# Shaping a nanobody against a PaaI family thioesterase

A protein surface that mixes hydrophobic side chains, charges and exposed backbone poses a chemical problem: a binder must cover the greasy parts while replacing the hydrogen bonds to water that it interrupts. Here that surface belonged to a PaaI family thioesterase from a Syntrophomonadaceae bacterium, and the binder was a nanobody. All structures and binding outcomes were predicted by computer, not measured.

Target sequence: MSAKGKDVKEAFLQALGEWPQCSLFMQSRMISALPEEGSMTISFPVLNTYANPAGSMQAGFYSAAFDNVFGPLCYMATGTPHSVAINLNTEYHRPAFPGDELTITARVVQSGRRKVFMTAKAYNQHDKLVATSSCNYLLLNHNN

Starting nanobody: EVQLVESGGGLVQAGGSLRLSCVASGITKDRGFLAWYRQPPGNERDWVATIFTKATLYADSVKGRFTVSRDNAKNTLYLQMNSLEPEDTATYYCWDAQYKIWGQGTLVTVSS

Predicted structure:
């Protein structure tokens, strides 16, 4: 039996309400939300303000973009926005430059009662792999 | 261990109503996307409805007739099915996105 992934982008955005300021700063644009696959795809323009002196996107901004996908993905998968990253590991494979568009797809690999392990890939507008990332989020205790 | 158990299926005449329940055990209270699917005899499993917090989505074939809801205190997902038609005959399953698990299903038969 197969369960085809239903894109729930519209329902997710309604439930989220306002994007966090960090997501707005990076101009996050949701492409898809597929809870049955445990995946979410968000795109980001590479802004001029991300450039290092050599003109390419500074390494730290890749991690920020990844975390702006992992956060919403964790919320979609668990129903709670109350989590913290324990780690965030990013590998860089290709430079990105202002004017590029990064499309990041993240997936839940393992979800337990307290921890969610996620991985992601970032592709540029030419479908070239730019960076990869992985993280563990810890779900915070709350009164339920 | 995490389990989902559906109930409320049965035989009903066209135009009738049923309420399905899906009770979760071994799960804490906050939950990701929850969904109902159905599998008509001899066919693949089809999406019916999804709920996340208070946001809901429905398949076109059930809009206006089916309502999905949840009671977090009871860890229970509901599907209220009104104005049932023979094509609604199927085994109905609930699905939990966080744990990626299915229930065992509950059979709904709608007679003409």

Residues are numbered sequentially along each chain, not by an antibody scheme. Every mutation was made in the nanobody, on the best version so far, called the working design.

## Design 1: F52W

The first mutation enlarged F52, in CDR2, to tryptophan. The starting nanobody had no reliably modelled position on the target, so F52 had no assignable contacts. The mutation was predicted to diminish binding and was dropped. The variant's placement was also uncertain, leaving no structural explanation.

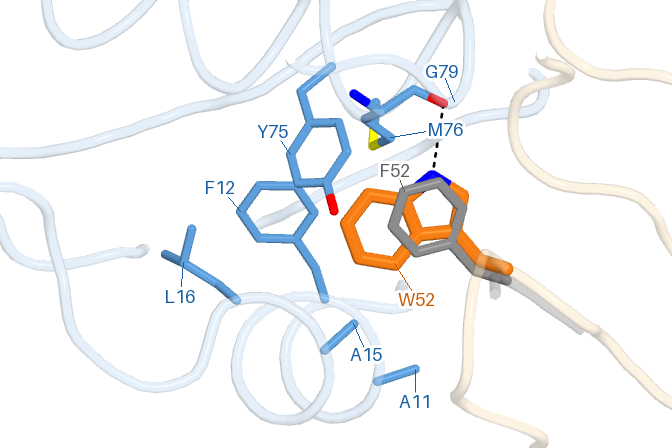
F52W is shown with the old side chain in gray, the new one in orange, and target residues including F12, A15, Y75 and M76 in blue. Only one of the repeated predictions is pictured each time, with dashes for its possible hydrogen bonds; some don't hold up in repeat predictions, and the text doesn't count them.

## Design 2: D30G

In CDR1, D30, whose partners were unknown, became glycine. Predicted binding stayed about the same, and aspartate was retained. Removing the acidic side chain did not settle the nanobody into a defined position.

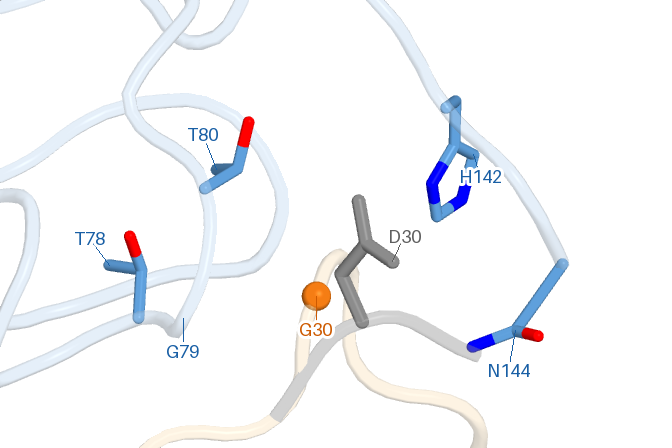
D30G is shown with target residues T78, G79 and T80.

## Design 3: F52L

F52, still without defined contacts, was changed to the nonaromatic leucine. This design was a poorer predicted binder and was set aside. Without a dependable complex, the preference for phenylalanine could not be traced to an interaction.

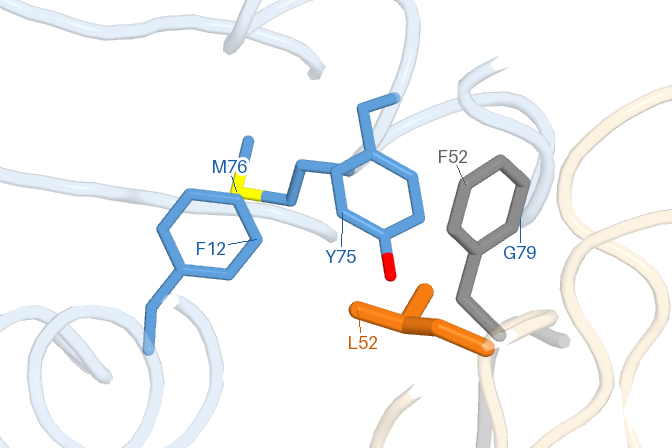
F52L is shown with target F12, Y75 and M76, the old binder overlaid on the new pose.

## Design 4: F33M

Flexible methionine replaced F33, a CDR1 residue with no established partners. The mutation left predicted binding essentially unchanged and the docking unresolved. The starting sequence remained the working design.

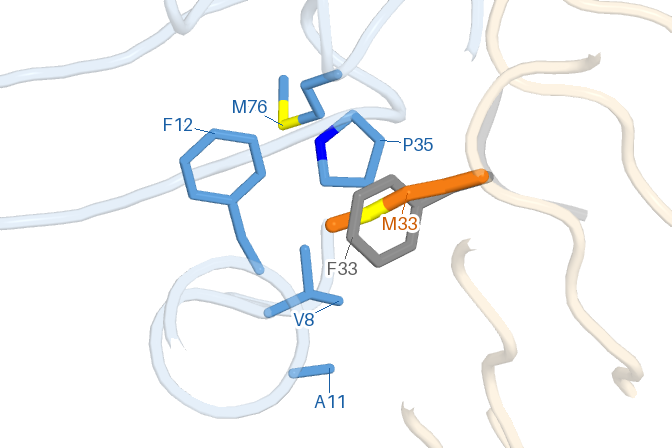
F33M appears with target residues V8, F12, P35 and M76.

## Design 5: A97M

In CDR3, the small A97, also without assignable contacts, was lengthened to methionine. This mutation was predicted to boost binding greatly and entered the working design.

The nanobody now took a defined position, with M97 against target P35, G38, M76 and A77. A long, flexible, nonpolar side chain probably filled a hollow that alanine could not reach, anchoring the complex.

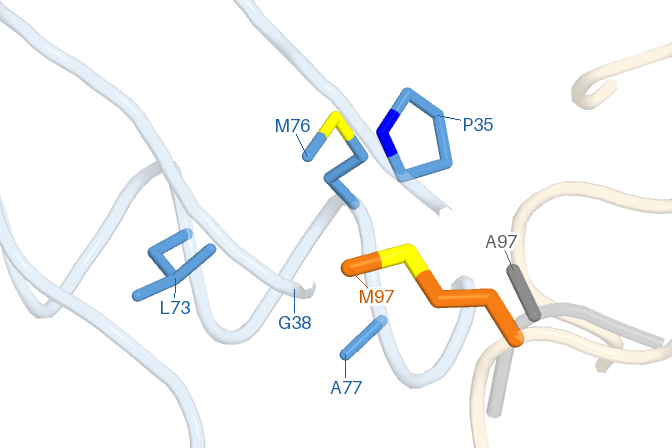
A97M is shown with target P35, G38, M76 and A77.

## Design 6: R31L, F33P and Q98S

Three mutations were combined across CDR1 and CDR3. R31 had only grazed target T78 and G79. F33 had rested on target V8, F12, P35 and M76, with a backbone-to-backbone hydrogen bond to M76. Q98 had lain against target A77 and T78 and hydrogen-bonded with A77, S111 and G112.

The result was a far poorer predicted binder with no reliable placement, and it was discarded. Proline lacks an amide hydrogen and might have disrupted the backbone pairing, but the loss could not be assigned to one mutation.

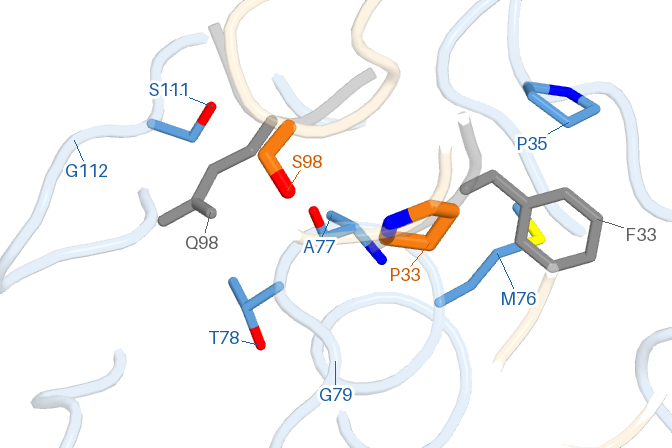
Q98S and F33P are overlaid on the earlier design's pose, with target P35, M76, A77, T78 and S111.

## Design 7: Q98M

Q98 alone was changed to methionine. Its backbone had hydrogen-bonded with target A77 and S111, and its side chain with the backbone of target G112. The mutation was predicted to diminish binding sharply, so glutamine stayed.

The complex was no longer well defined. Methionine cannot reproduce the amide's hydrogen bond, which may have mattered in this particular sequence background.

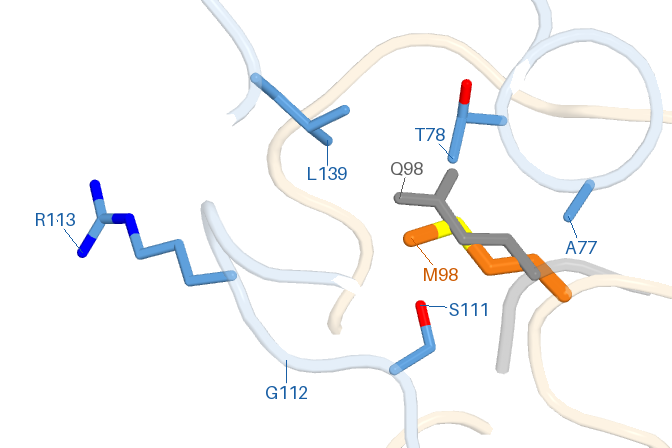
Q98M appears with target A77, T78, S111 and G112.

## Design 8: T53W

T53, a CDR2 residue resting against target A15, became tryptophan. The design was a poorer predicted binder and was not kept.

W53 lay against target Y75, but nanobody F33 lost its backbone hydrogen bond to target M76, and nanobody Q98 its packing against target A77. Accommodating the bulky ring may have shifted the other loops.

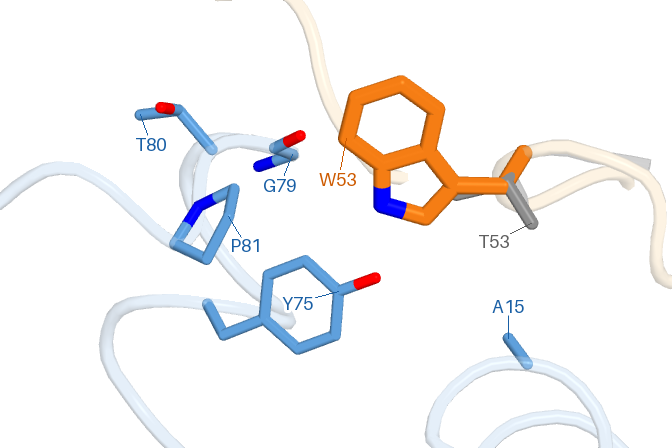
T53W is shown with target A15, Y75 and G79.

## Design 9: M97L

Leucine replaced M97, which had contacted target P35, G38, M76 and A77. Predicted binding diminished greatly, and methionine was retained.

L97 still met target P35, M76 and A77 but missed G38. Elsewhere, nanobody T28 parted from target R113, and nanobody A55 from target Q14. The shorter, branched side chain probably seated differently, suggesting that shape mattered as well as hydrophobicity.

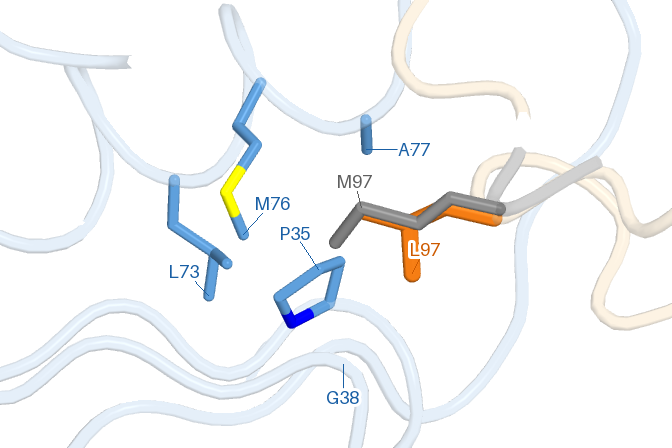
M97L is shown with target P35, G38, M76 and A77.

## Design 10: D30N

D30, which lightly brushed target T78, G79 and T80, became its neutral counterpart, asparagine. This was a better predicted binder and became the working design.

N30 made the same marginal contacts, and nanobody Q98 lost its packing against target A77, so the contacts did not explain the gain. Nor was charge removal a sufficient explanation, since glycine had made no difference in the starting sequence.

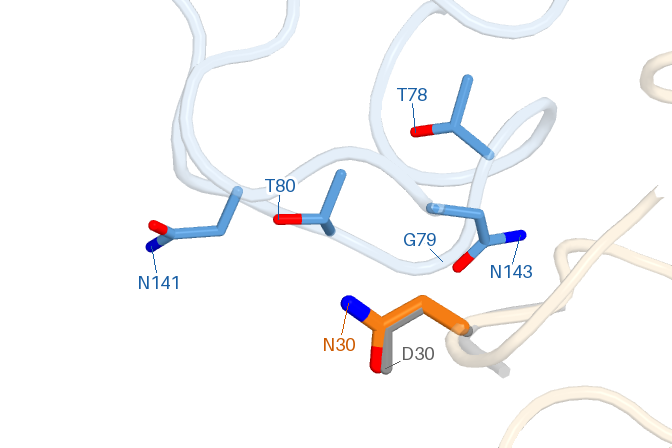
D30N appears with target T78, G79 and T80.

## Design 11: F33Y, F52W and Q98M

Each CDR received a mutation. F33 had contacted target V8, P35 and M76, while F52 had covered target F12, A15, Y75 and M76. Q98 had leaned on target T78 and hydrogen-bonded with A77, S111 and G112. Together the mutations were predicted to boost binding, and all were carried forward.

Y33 preserved the old contacts and added a hydrogen bond to target E36. W52 lay on target A11, F12 and A15. M98 fitted against target A77, T78 and S111, keeping the backbone hydrogen bond to S111. Nanobody Y99 shifted from target G112 to S111, while nanobody T53 and A55 lost contact with target A15 and A11, respectively.

F52W and Q98M had each been unfavorable alone in earlier backgrounds. A modest rearrangement may have accommodated them here, but no single mutation could be credited.

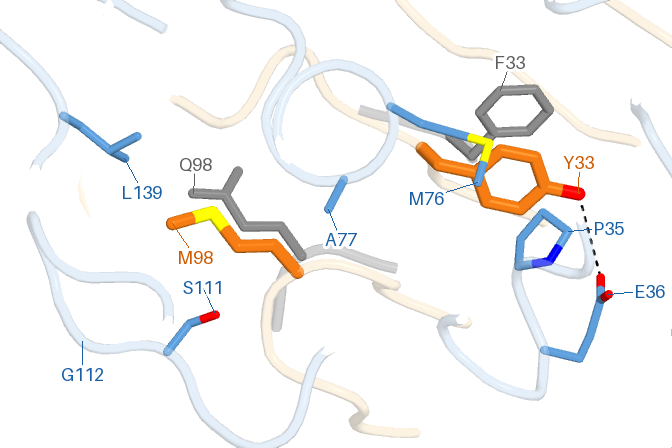
Q98M and F33Y are shown with target P35, E36, M76, A77 and S111.

## Design 12: G32N

Asparagine replaced G32 in CDR1, whose backbone had hydrogen-bonded with that of target T78. The design was a much poorer predicted binder, and glycine stayed.

No dependable complex emerged. Close backbone pairing may have left no room for a side chain, or required a conformation that glycine adopts most easily.

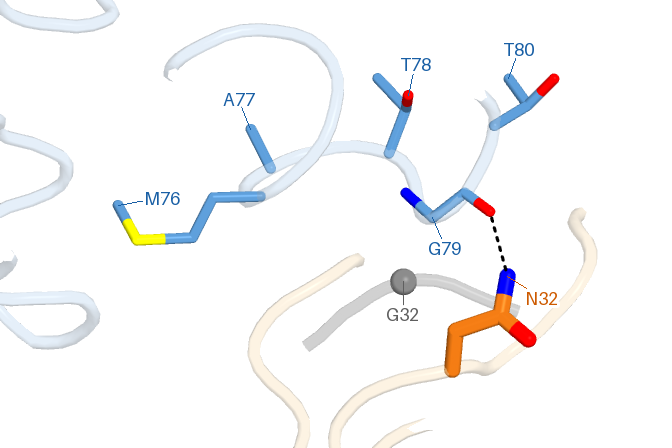
G32N appears with target A77, T78 and G79.

## Design 13: G26A, I27E and R31E

These mutations made CDR1 more acidic. G26 and I27 had skimmed target R113, and R31 had skimmed target T78 and G79. Predicted binding was little changed, and the mutations were not adopted.

A26 and E27 had no persistent partners, while E31 lay against target G79. Nanobody W52 gained packing with target Y75 and hydrogen bonds to the Y75 and M76 backbone, but nanobody L57 left target V8. These shifts may have offset each other, or the mutated positions were too peripheral to matter.

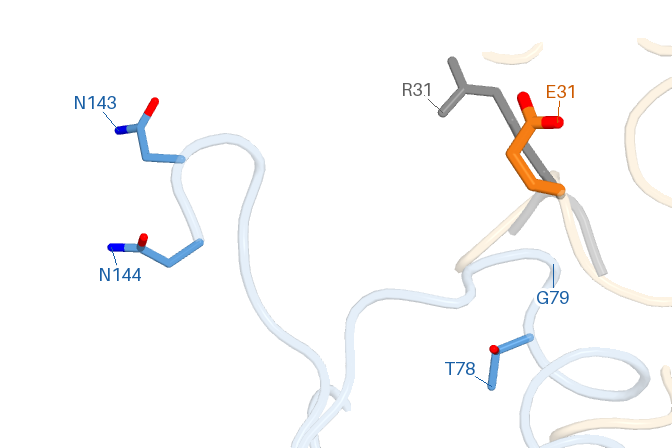
R31E is shown with target T78, G79, N143 and N144.

## Design 14: T28V, K29F and G32K

Also in CDR1, T28 had made glancing contact with target R113, and K29 with target N143 and N144, while G32 had paired with the backbone of target T78. Mutating all three was predicted to diminish binding severely, and the design was dropped.

The nanobody lost its defined placement. Removal of glycine was a plausible cause, given G32N, although the other mutations could have contributed.

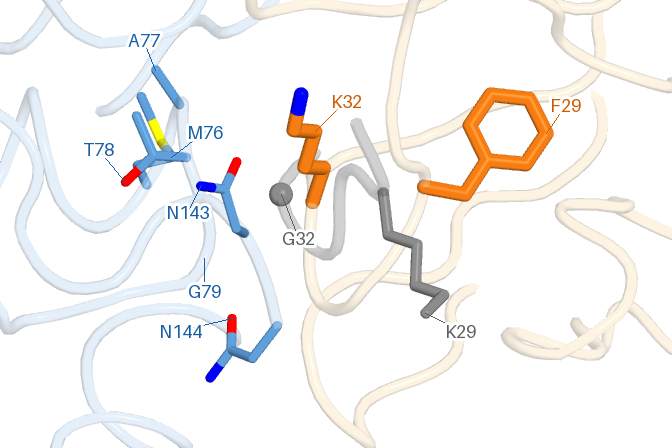
G32K and K29F appear with target T78, G79, N143 and N144.

## Design 15: M97W

M97, seated against target P35, G38, M76 and A77, was enlarged to tryptophan. A far poorer predicted binder resulted, so the working design stood.

The variant could not be placed reliably. The rigid indole was probably too large for a space that methionine fitted better than either alanine or leucine.

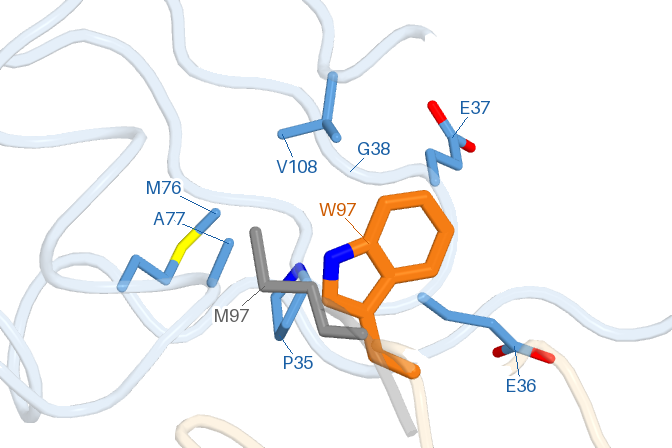
M97W is shown with target P35, G38, M76 and A77.

## Design 16: M98V

Valine replaced M98, which had stretched along target A77, T78 and S111, its backbone hydrogen-bonded to S111. The mutation was predicted to diminish binding greatly and was rejected.

No clear binding geometry remained. Short and branched next to the backbone, valine may have lacked the reach shared by glutamine and methionine.

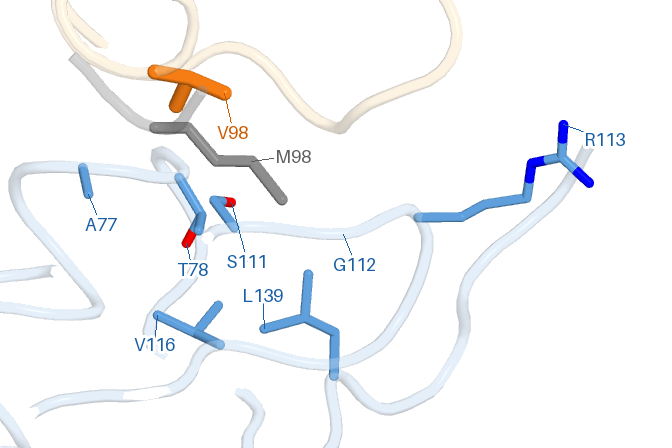
M98V appears with target A77, T78, S111 and G112.

## Design 17: T53R

T53, by now only in faint contact with target Y75 and G79, became arginine. The mutation was predicted to boost binding and was kept.

R53 lay against target Y75 and hydrogen-bonded both to it and to the backbone of target G79. Neighboring nanobody W52 gained packing with target Y75 and hydrogen bonds to the Y75 and M76 backbone. Those W52 contacts had also appeared in design 13 without a net benefit, which pointed toward arginine's own interactions. Its flexible chain and polar tip probably suited this spot better than tryptophan's rigid ring.

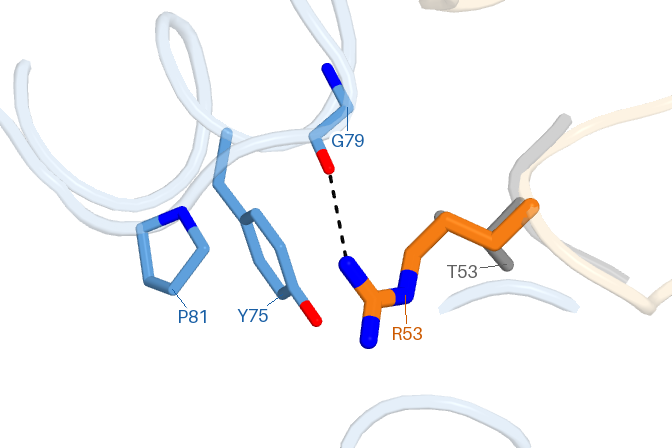
T53R is shown with target Y75, G79 and P81.

## The resulting nanobody

Design 17 was the best overall and a far better predicted binder than the start, with a confidently modelled interface. It carried D30N, F33Y, F52W, T53R, A97M and Q98M.

Final sequence: EVQLVESGGGLVQAGGSLRLSCVASGITKNRGYLAWYRQPPGNERDWVATIWRKATLYADSVKGRFTVSRDNAKNTLYLQMNSLEPEDTATYYCWDMMYKIWGQGTLVTVSS

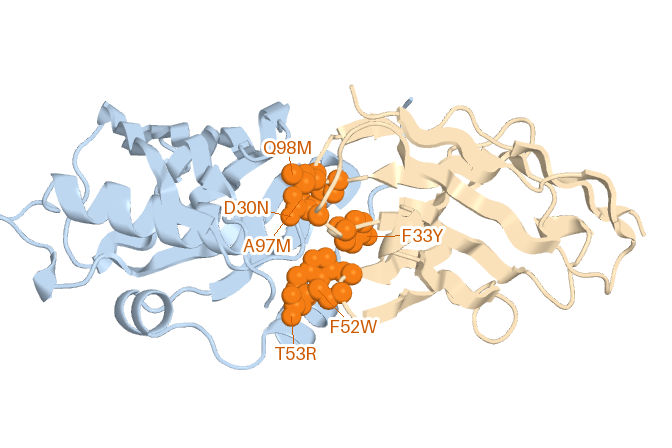
The final complex is shown with the target in pale blue, the binder in pale orange, and side chains that differ from the start as orange spheres.

## What this target wants from a binder

Above all, the predictions favored methionine at nanobody position 97, against target P35, G38, M76 and A77. Position 98 called for a long side chain with no branch near the backbone, beside target T78 and S111. Methionine was favored there only in the company of other mutations.

In CDR1, the predictions favored asparagine at 30, glycine at 32 and an aromatic ring at 33, with the latter two positions pairing with the backbone of target T78 and M76. The hydrogen bond from nanobody Y33 to target E36 was absent from the final model. In CDR2, they favored an aromatic residue at 52, over target F12, A15, Y75 and M76, and arginine at 53, reaching target Y75 and G79.

Unchanged residues also supported the modelled interface, including nanobody Y37 and W95 at target E36, nanobody R45 at target K4, and nanobody K100 at target V108. Their preferences were not tested.

The predictions argued against a side chain at 32, tryptophan at 53, alanine, leucine or tryptophan at 97, and valine at 98. Proline at 33 was also suspect, although it was tried only in combination.